# Reading a nanobody interface with an HTH domain protein

An aspartate on a helix of the target, an HTH domain-containing protein from Spirulina subsalsa, offers a negative charge amid polar and hydrophobic neighbours. The starting nanobody lays its CDR2 loop across this spot. All structures and binding effects described here are computed, not measured.

Target sequence: MNKKTRKTLVDITPRLMEFRSLPQKTQEELFPLLGAVAQSALQLIDLLESMGETTYEELAAQLGQNPQTISQKLHALIEGGYPIQLDERTAIAKTGRLRRTAKLL

Starting nanobody: QVQLVESGGGSVQAGGSLRLSCVASGDTDSIRYVGWFRQAPGKEREGVAALLKRTMLTYYADSVKGRFTVSLDNAKNTVYLQMNSLKPEDTALYYCAAVDRDIKGPLDPENYAYWGQGTQVTVSA

Here is the predicted structure of the unmutated complex.
Amino acid sequence: MNKKTRKTLVDITPRLMEFRSLPQKTQEELFPLLGAVAQSALQLIDLLESMGETTYEELAAQLGQNPQTISQKLHALIEGGYPIQLDERTAIAKTGRLRRTAKLL
Amino acid sequence: QVQLVESGGGSVQAGGSLRLSCVASGDTDSIRYVGWFRQAPGKEREGVAALLKRTMLTYYADSVKGRFTVSLDNAKNTVYLQMNSLKPEDTALYYCAAVDRDIKGPLDPENYAYWGQGTQVTVSA
């Protein structure tokens, strides 16, 4: 994710929070009119809500993205004020892998 | 109340394609998730694909990713399942389902409140 897109996501995060407080039918009607950054972020937030605490790898697979892009989006949302909890443990075994998770608060 | 009616099932050879349709009627504005589920003989019902109406976010079982696509036509209150590259193991009774609340586990059949009668898909080798 480039620096300009990351800054946009940080800046619009309070508006994403306001958008999600709108009535369900209003969200459905307005969603197609939003910009791509907002649409992508709202989908990530919905995915977190529907899956609970979830690994970056699983989020990436569901959205067709790589885990580093997911990490960058999550950090941007948190910087913008979205209530998300991360668990970014670094656990490296000979055959293990990094297991980072996220959940909504 | 919501009523769901599936159609489009049939028999096809492996590698073929089918498109299932599910027409919703009744209080369709209350629907939050729609999903496709399947049950093969001797097996438990399993989630195949689901769609969240507010953001059109889709969910797929690992076994169907890249082959199946769920979509919604709001004007027709119709949910589709496009099934490509079909395999014999896709043979099952396919159900459309809906729920009128936010849920965790969109592919978990226990979360869904409204169900269609099912449409049979048979894939021969």

Numbering runs sequentially along each chain rather than by an antibody scheme. Each step makes replacements in the current lead, the best binder so far, and is judged against it.

## The CDR2 and CDR3 contacts around target Leu47 and Ser50

Q: What comes of isoleucine in place of Leu57 in CDR2, together with tyrosine in place of Asp102 in CDR3?

A: The pair is predicted to be deleterious. Ile57 still meets target Gln43 and Leu47 but trades Asp46 for Leu63. Tyr102 removes a negative charge near target Glu49 and settles against Ser50, while binder Tyr59 loses its hold on target Leu47 and Ser50. Neither replacement can be blamed alone.

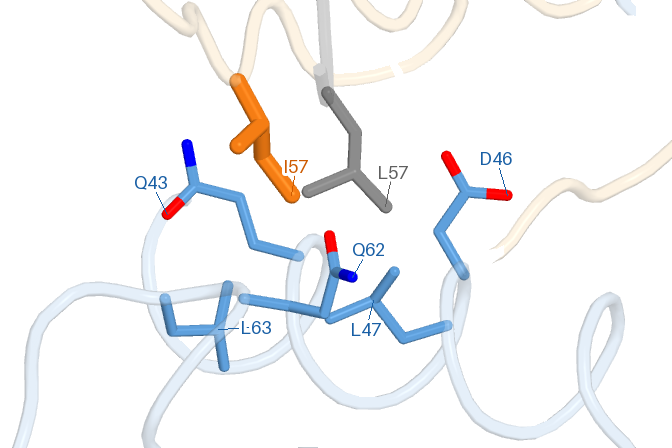
Isoleucine (orange) in place of Leu57 (gray), with target Gln43, Asp46, Leu47, Gln62 and Leu63 in blue. Here and below, any dashes link polar atoms that lie close in one sampled model; a bond that most other predictions lack is treated as absent in the text.

Q: How does tyrosine in place of Pro106 in CDR3 fare?

A: It is predicted to be deleterious. Both side chains rest on target Ser50, and binder Ile31 and Arg32 even gain hydrogen bonds to target Gln24, so the contacts do not explain the loss.

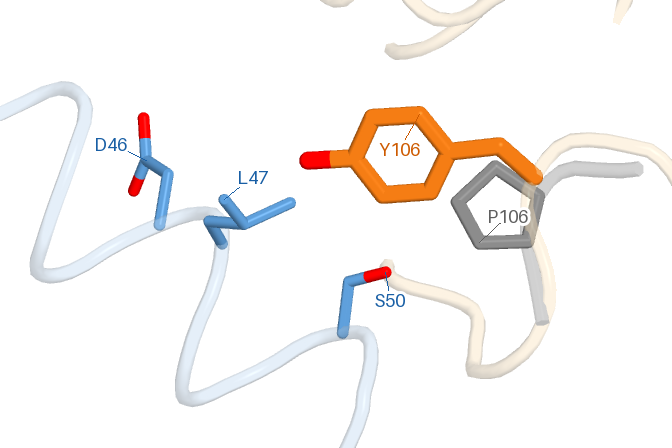
Tyrosine in place of Pro106, with target Asp46, Leu47 and Ser50.

Q: What about threonine in place of Tyr33 in CDR1?

A: This step is also predicted to be deleterious. Tyr33 only grazes target Ser50, and threonine makes no lasting contact. Binder Tyr59 and Pro106 stop packing against that serine, suggesting that the ring supports neighbouring binder residues.

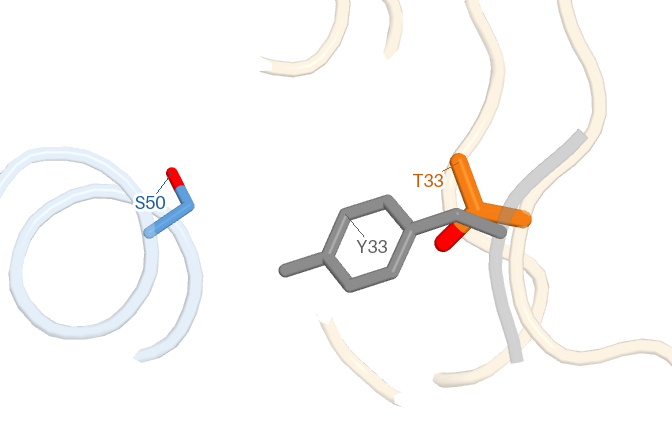
Threonine in place of Tyr33, with target Ser50.

Q: What follows from alanine in place of both Asp29 in CDR1 and Leu57?

A: Together they are predicted to be strongly deleterious. Position 29 gives up its salt bridge to target Lys25. Ala57 hardly reaches target Gln43 and Asp46 and misses Leu47 altogether. Either loss could matter, and this step cannot separate them.

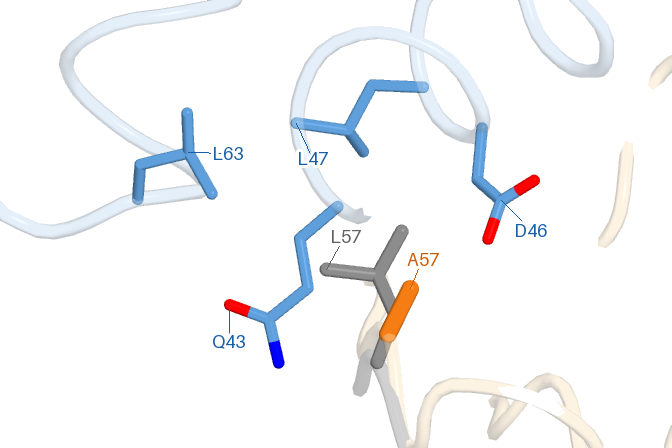
Alanine in place of Leu57, with target Gln43, Asp46, Leu47 and Leu63.

Q: What does threonine in place of Leu52 in CDR2 do?

A: The replacement is predicted to be neutral, so the starting design remains the current lead. Leucine lies against target Asp46, which the shorter threonine only brushes. Gains elsewhere, including a hydrogen bond from binder Tyr33 to target Ser50, may compensate.

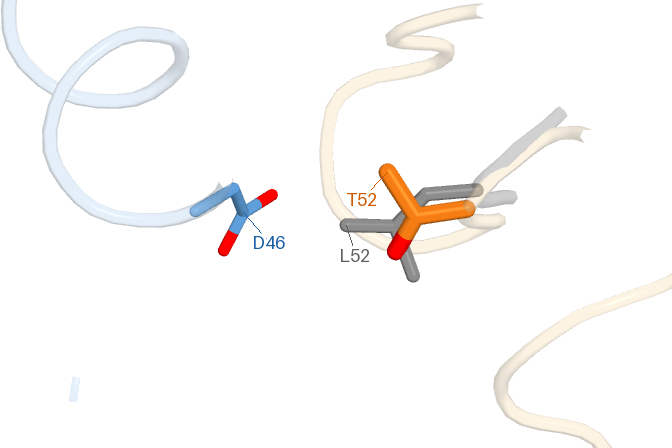
Threonine in place of Leu52, with target Asp46.

Q: How does the design respond to leucine in place of Pro106?

A: Leucine is predicted to be beneficial and joins the current lead. Like proline, it sits against target Ser50. Binder Tyr33 gains a hydrogen bond to that serine as Tyr59 lets go of it, and binder Ile31 and Arg32 bond to target Gln24. A more flexible aliphatic residue may let the loops settle better.

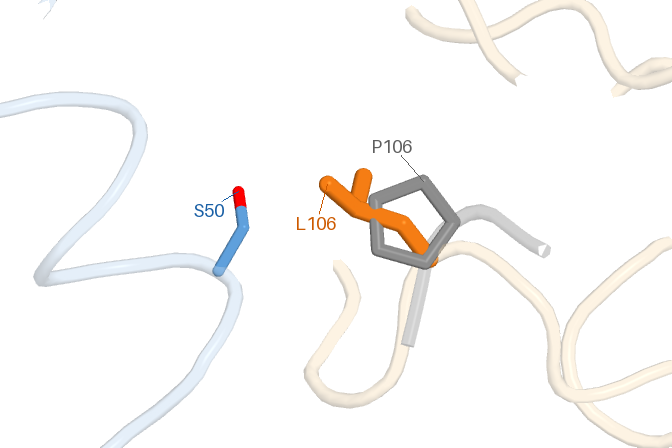
Leucine in place of Pro106, with target Ser50.

Q: And tryptophan in place of Leu106?

A: This is predicted to be strongly deleterious. Tryptophan keeps the packing on target Ser50 and adds a hydrogen bond to it. However, binder Tyr59 and the Tyr60 backbone lose their bonds to target Glu58 and Gln62, respectively. Given the earlier tyrosine result, a large aromatic ring seems to fit poorly here.

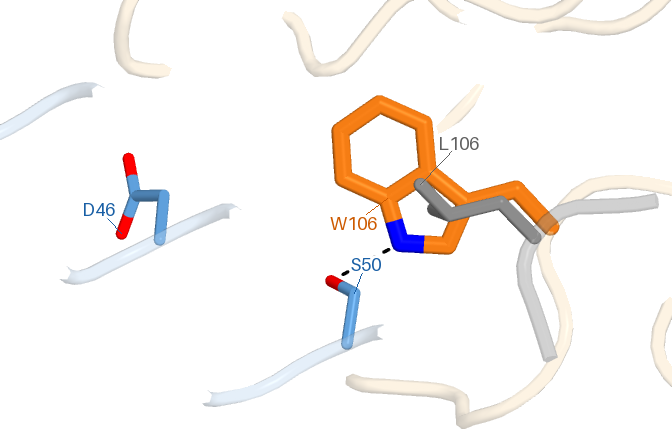
Tryptophan in place of Leu106, with target Asp46 and Ser50.

## CDR1 and its neighbouring loops

Q: What is the effect of phenylalanine in place of Tyr33?

A: The effect is predicted to be neutral, and tyrosine stays. Removing the hydroxyl removes the hydrogen bond to target Ser50 and leaves only a glancing contact, so that bond appears to contribute little.

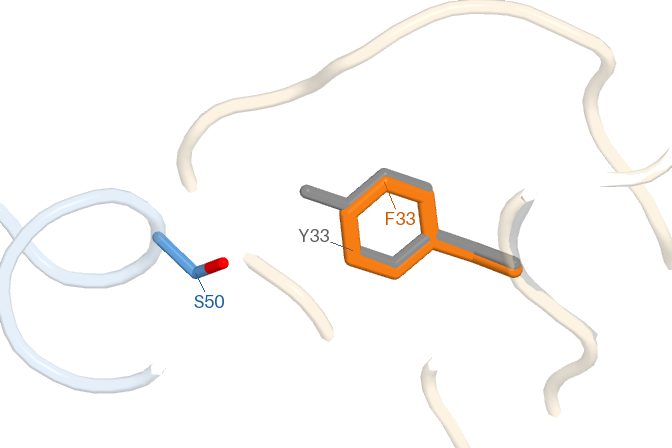
Phenylalanine in place of Tyr33, with target Ser50.

Q: What happens with histidine in place of Tyr33 and, in CDR2, serine in place of Thr55?

A: The combination is predicted to be beneficial, and both are carried forward. His33 has no stable contact with the target. Ser55 sheds threonine's packing against target Leu42 and Asp46 but keeps the contact with Phe31, the backbone hydrogen bond to Gln43 and the hydrogen bond to Asp46. Binder Arg54 takes over from Ile31 and Arg32 in bonding to target Gln24. The credit cannot be assigned to either replacement.

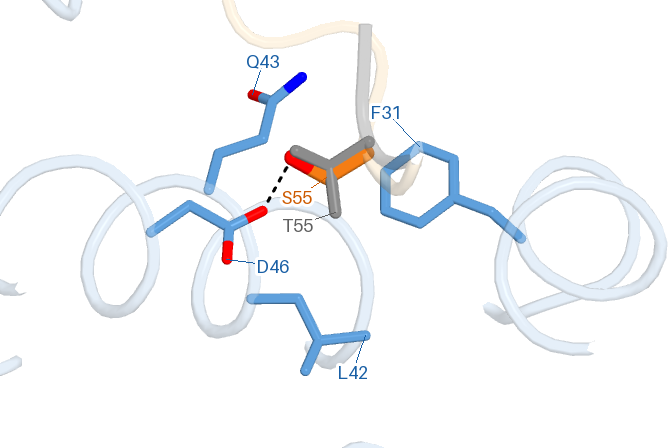
Serine in place of Thr55, with target Phe31, Leu42, Gln43 and Asp46.

Q: How do alanine in place of Arg32 in CDR1 and lysine in place of Arg54 in CDR2 fare together?

A: They are predicted to be neutral and are not kept. Ala32 nearly loses touch with target Gln24. Lys54 still lies along target Gln24 and Gln27 but lacks arginine's hydrogen bond to Gln24 and its salt bridges to Asp46 and Glu49. Those bridges may be worth less than they look, as pairing charges costs them some hydration.

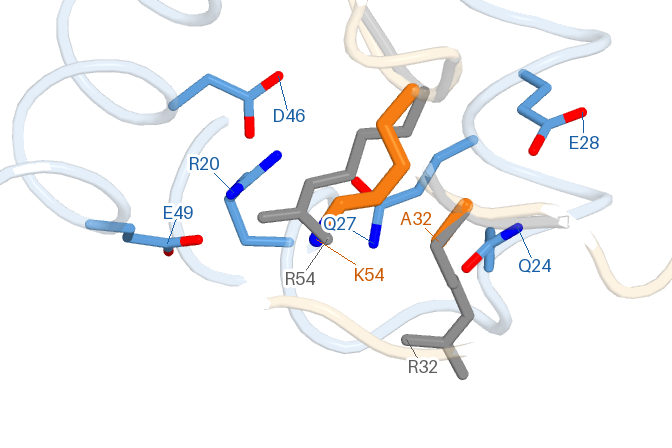
Lysine in place of Arg54 and alanine in place of Arg32, with target Arg20, Gln24, Gln27, Glu28, Asp46 and Glu49.

Q: What results from leucine in place of Asp29, with arginine in place of Gly105 in CDR3?

A: This step is predicted to be deleterious. Leucine cannot form the salt bridge to target Lys25, while Arg105 preserves glycine's backbone-to-backbone hydrogen bond with target Ser50. The lost charge pair is a plausible cause, though losing glycine's flexibility could also contribute.

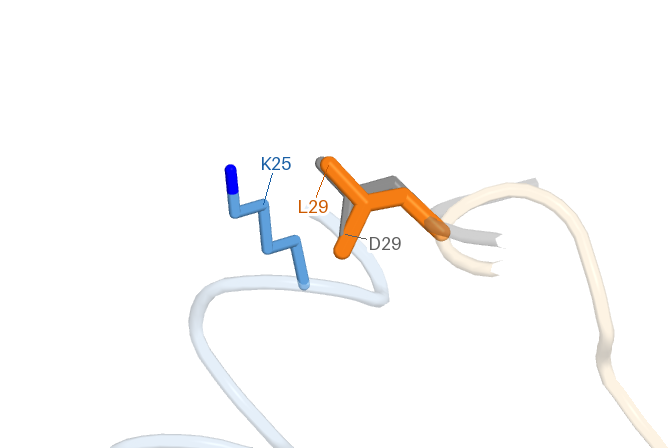
Leucine in place of Asp29, with target Lys25.

## The loops facing target Glu28, Asp46 and Glu49

Q: What does threonine in place of Leu52 do now that the binder carries His33, Ser55 and Leu106?

A: Here it is predicted to be beneficial, and it enters the current lead. Threonine packs against target Asp46 as leucine does and adds a hydrogen bond, a natural pairing of hydroxyl and carboxylate. Binder Ser55 also closes on that aspartate, while Arg54 gives up its salt bridge there and bonds to target Gln27. Since the same replacement is neutral in the starting design, its value appears to depend on its neighbours.

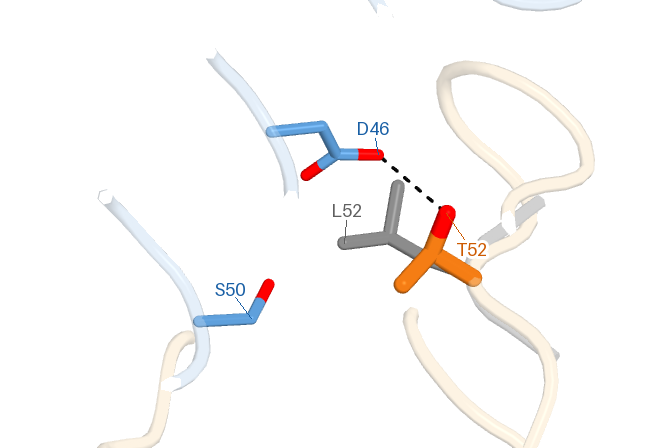
Threonine in place of Leu52, with target Asp46 and Ser50.

Q: What about tyrosine in place of Lys53 in CDR2?

A: Tyrosine is predicted to be neutral, so lysine remains. The salt bridge to target Glu28 disappears but packing against it persists, suggesting that a positive charge is dispensable here.

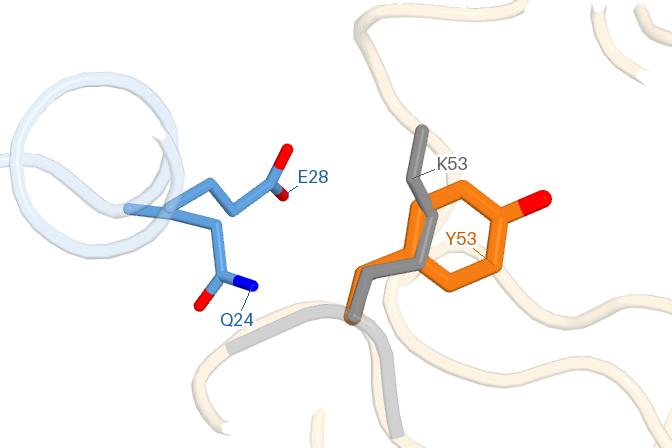
Tyrosine in place of Lys53, with target Gln24 and Glu28.

Q: What comes of tyrosine in place of Thr52 and histidine in place of Tyr59, both in CDR2?

A: The pair is predicted to be strongly deleterious. Tyr52 still leans on target Asp46 but hydrogen bonds to Glu49 instead. His59 loses target Leu47 and swaps the bond to Glu58 for one to Gln62. Binder Arg54 also loses its bonds to target Gln24 and Gln27. Crowding at position 52, shorter reach at 59, or both may be responsible.

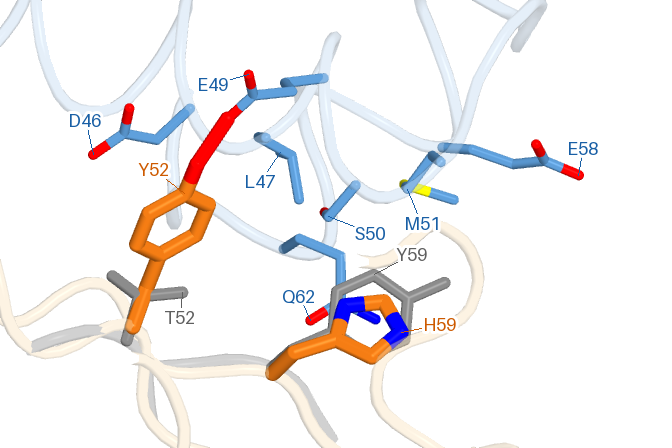
Histidine in place of Tyr59 and tyrosine in place of Thr52, with target Asp46, Leu47, Glu49, Met51, Glu58 and Gln62.

Q: How does lysine in place of Leu57 fare?

A: It is predicted to be strongly deleterious. Lysine keeps target Leu47 and reaches Gln43, Leu63 and the Gln62 backbone, but leaves Asp46. Binder Lys53 also loses its salt bridge to target Glu28. Placing a charge among leucines probably costs more than the new contacts repay.

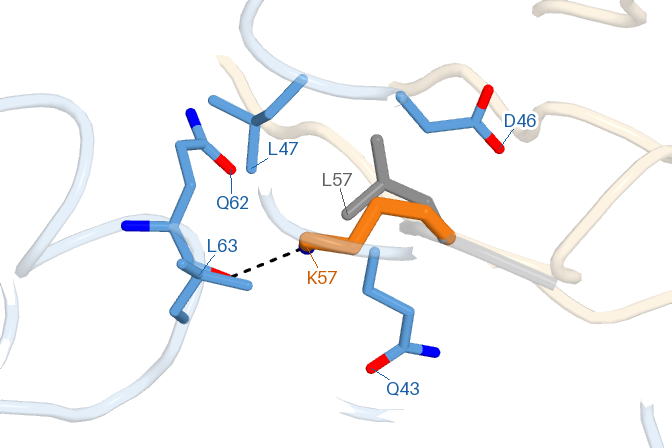
Lysine in place of Leu57, with target Gln43, Asp46, Leu47, Gln62 and Leu63.

Q: What is the effect of arginine in place of Met56 in CDR2?

A: The change is predicted to be neutral and is not retained. Methionine skims target Gln43, whereas arginine lies against Phe31. The new contact apparently adds little.

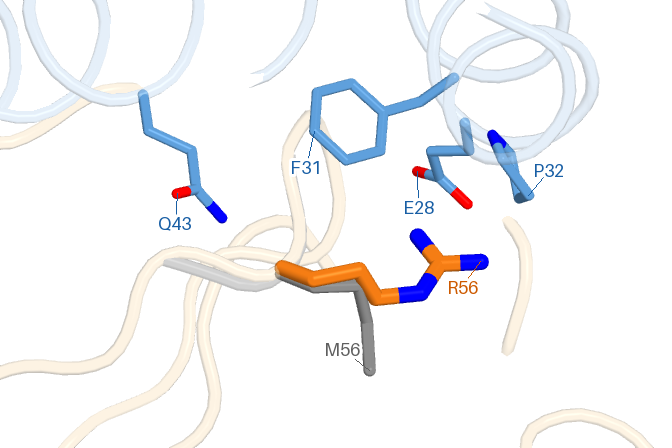
Arginine in place of Met56, with target Glu28, Phe31, Pro32 and Gln43.

Q: What happens with tryptophan in place of Asp102?

A: This replacement is predicted to be strongly deleterious. It removes the like charge near target Glu49, hydrogen bonds to that residue and covers both it and Asp46. Yet binder Thr52 loses its packing on target Asp46, and binder Arg54 its bonds to target Gln24 and Gln27. The bulky ring may be displacing CDR2.

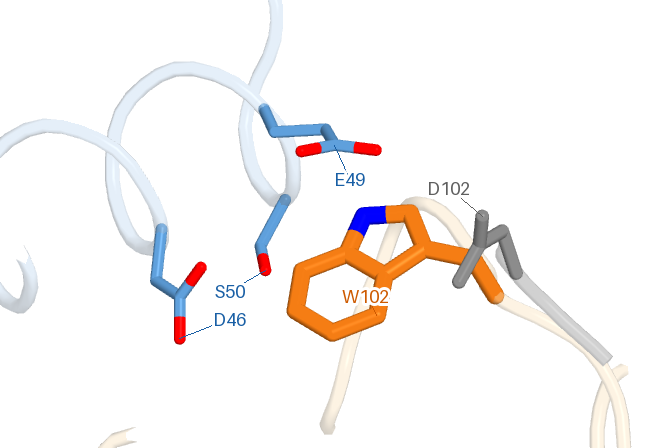
Tryptophan in place of Asp102, with target Asp46, Glu49 and Ser50.

## The whole interface

The best design has histidine in place of Tyr33, threonine in place of Leu52, serine in place of Thr55 and leucine in place of Pro106. It is predicted to be far better than the start, and its interface is modelled with confidence.

Its sequence: QVQLVESGGGSVQAGGSLRLSCVASGDTDSIRHVGWFRQAPGKEREGVAALTKRSMLTYYADSVKGRFTVSLDNAKNTVYLQMNSLKPEDTALYYCAAVDRDIKGLLDPENYAYWGQGTQVTVSA

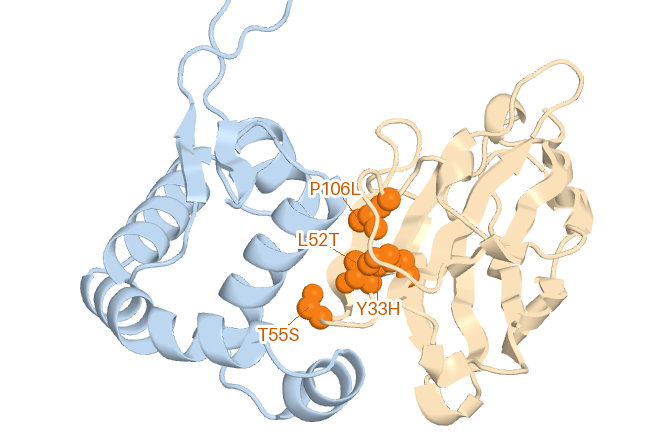
The final complex, with the target pale blue, the binder pale orange and side chains that differ from the start as orange spheres.

The predictions favor an interface carried by CDR2, with small hydroxyl side chains at binder positions 52 and 55 bonding to target Asp46, although Ser55 is only tested alongside His33. They favor leucine at 57 against target Leu47, and leucine at 106 against target Ser50 and Met51. Binder Asp29, paired with target Lys25, and binder Tyr59, spanning target Leu47 to Glu58, look worth keeping, though that evidence comes from double replacements. Binder positions 53 and 56 appear more tolerant.

The predictions disfavor large aromatic residues at binder positions 102 and 106, and possibly 52, along with lysine at 57 and threonine at 33. New contacts seem a poor bargain when they disturb the close fit of CDR2 around target Asp46 and Leu47.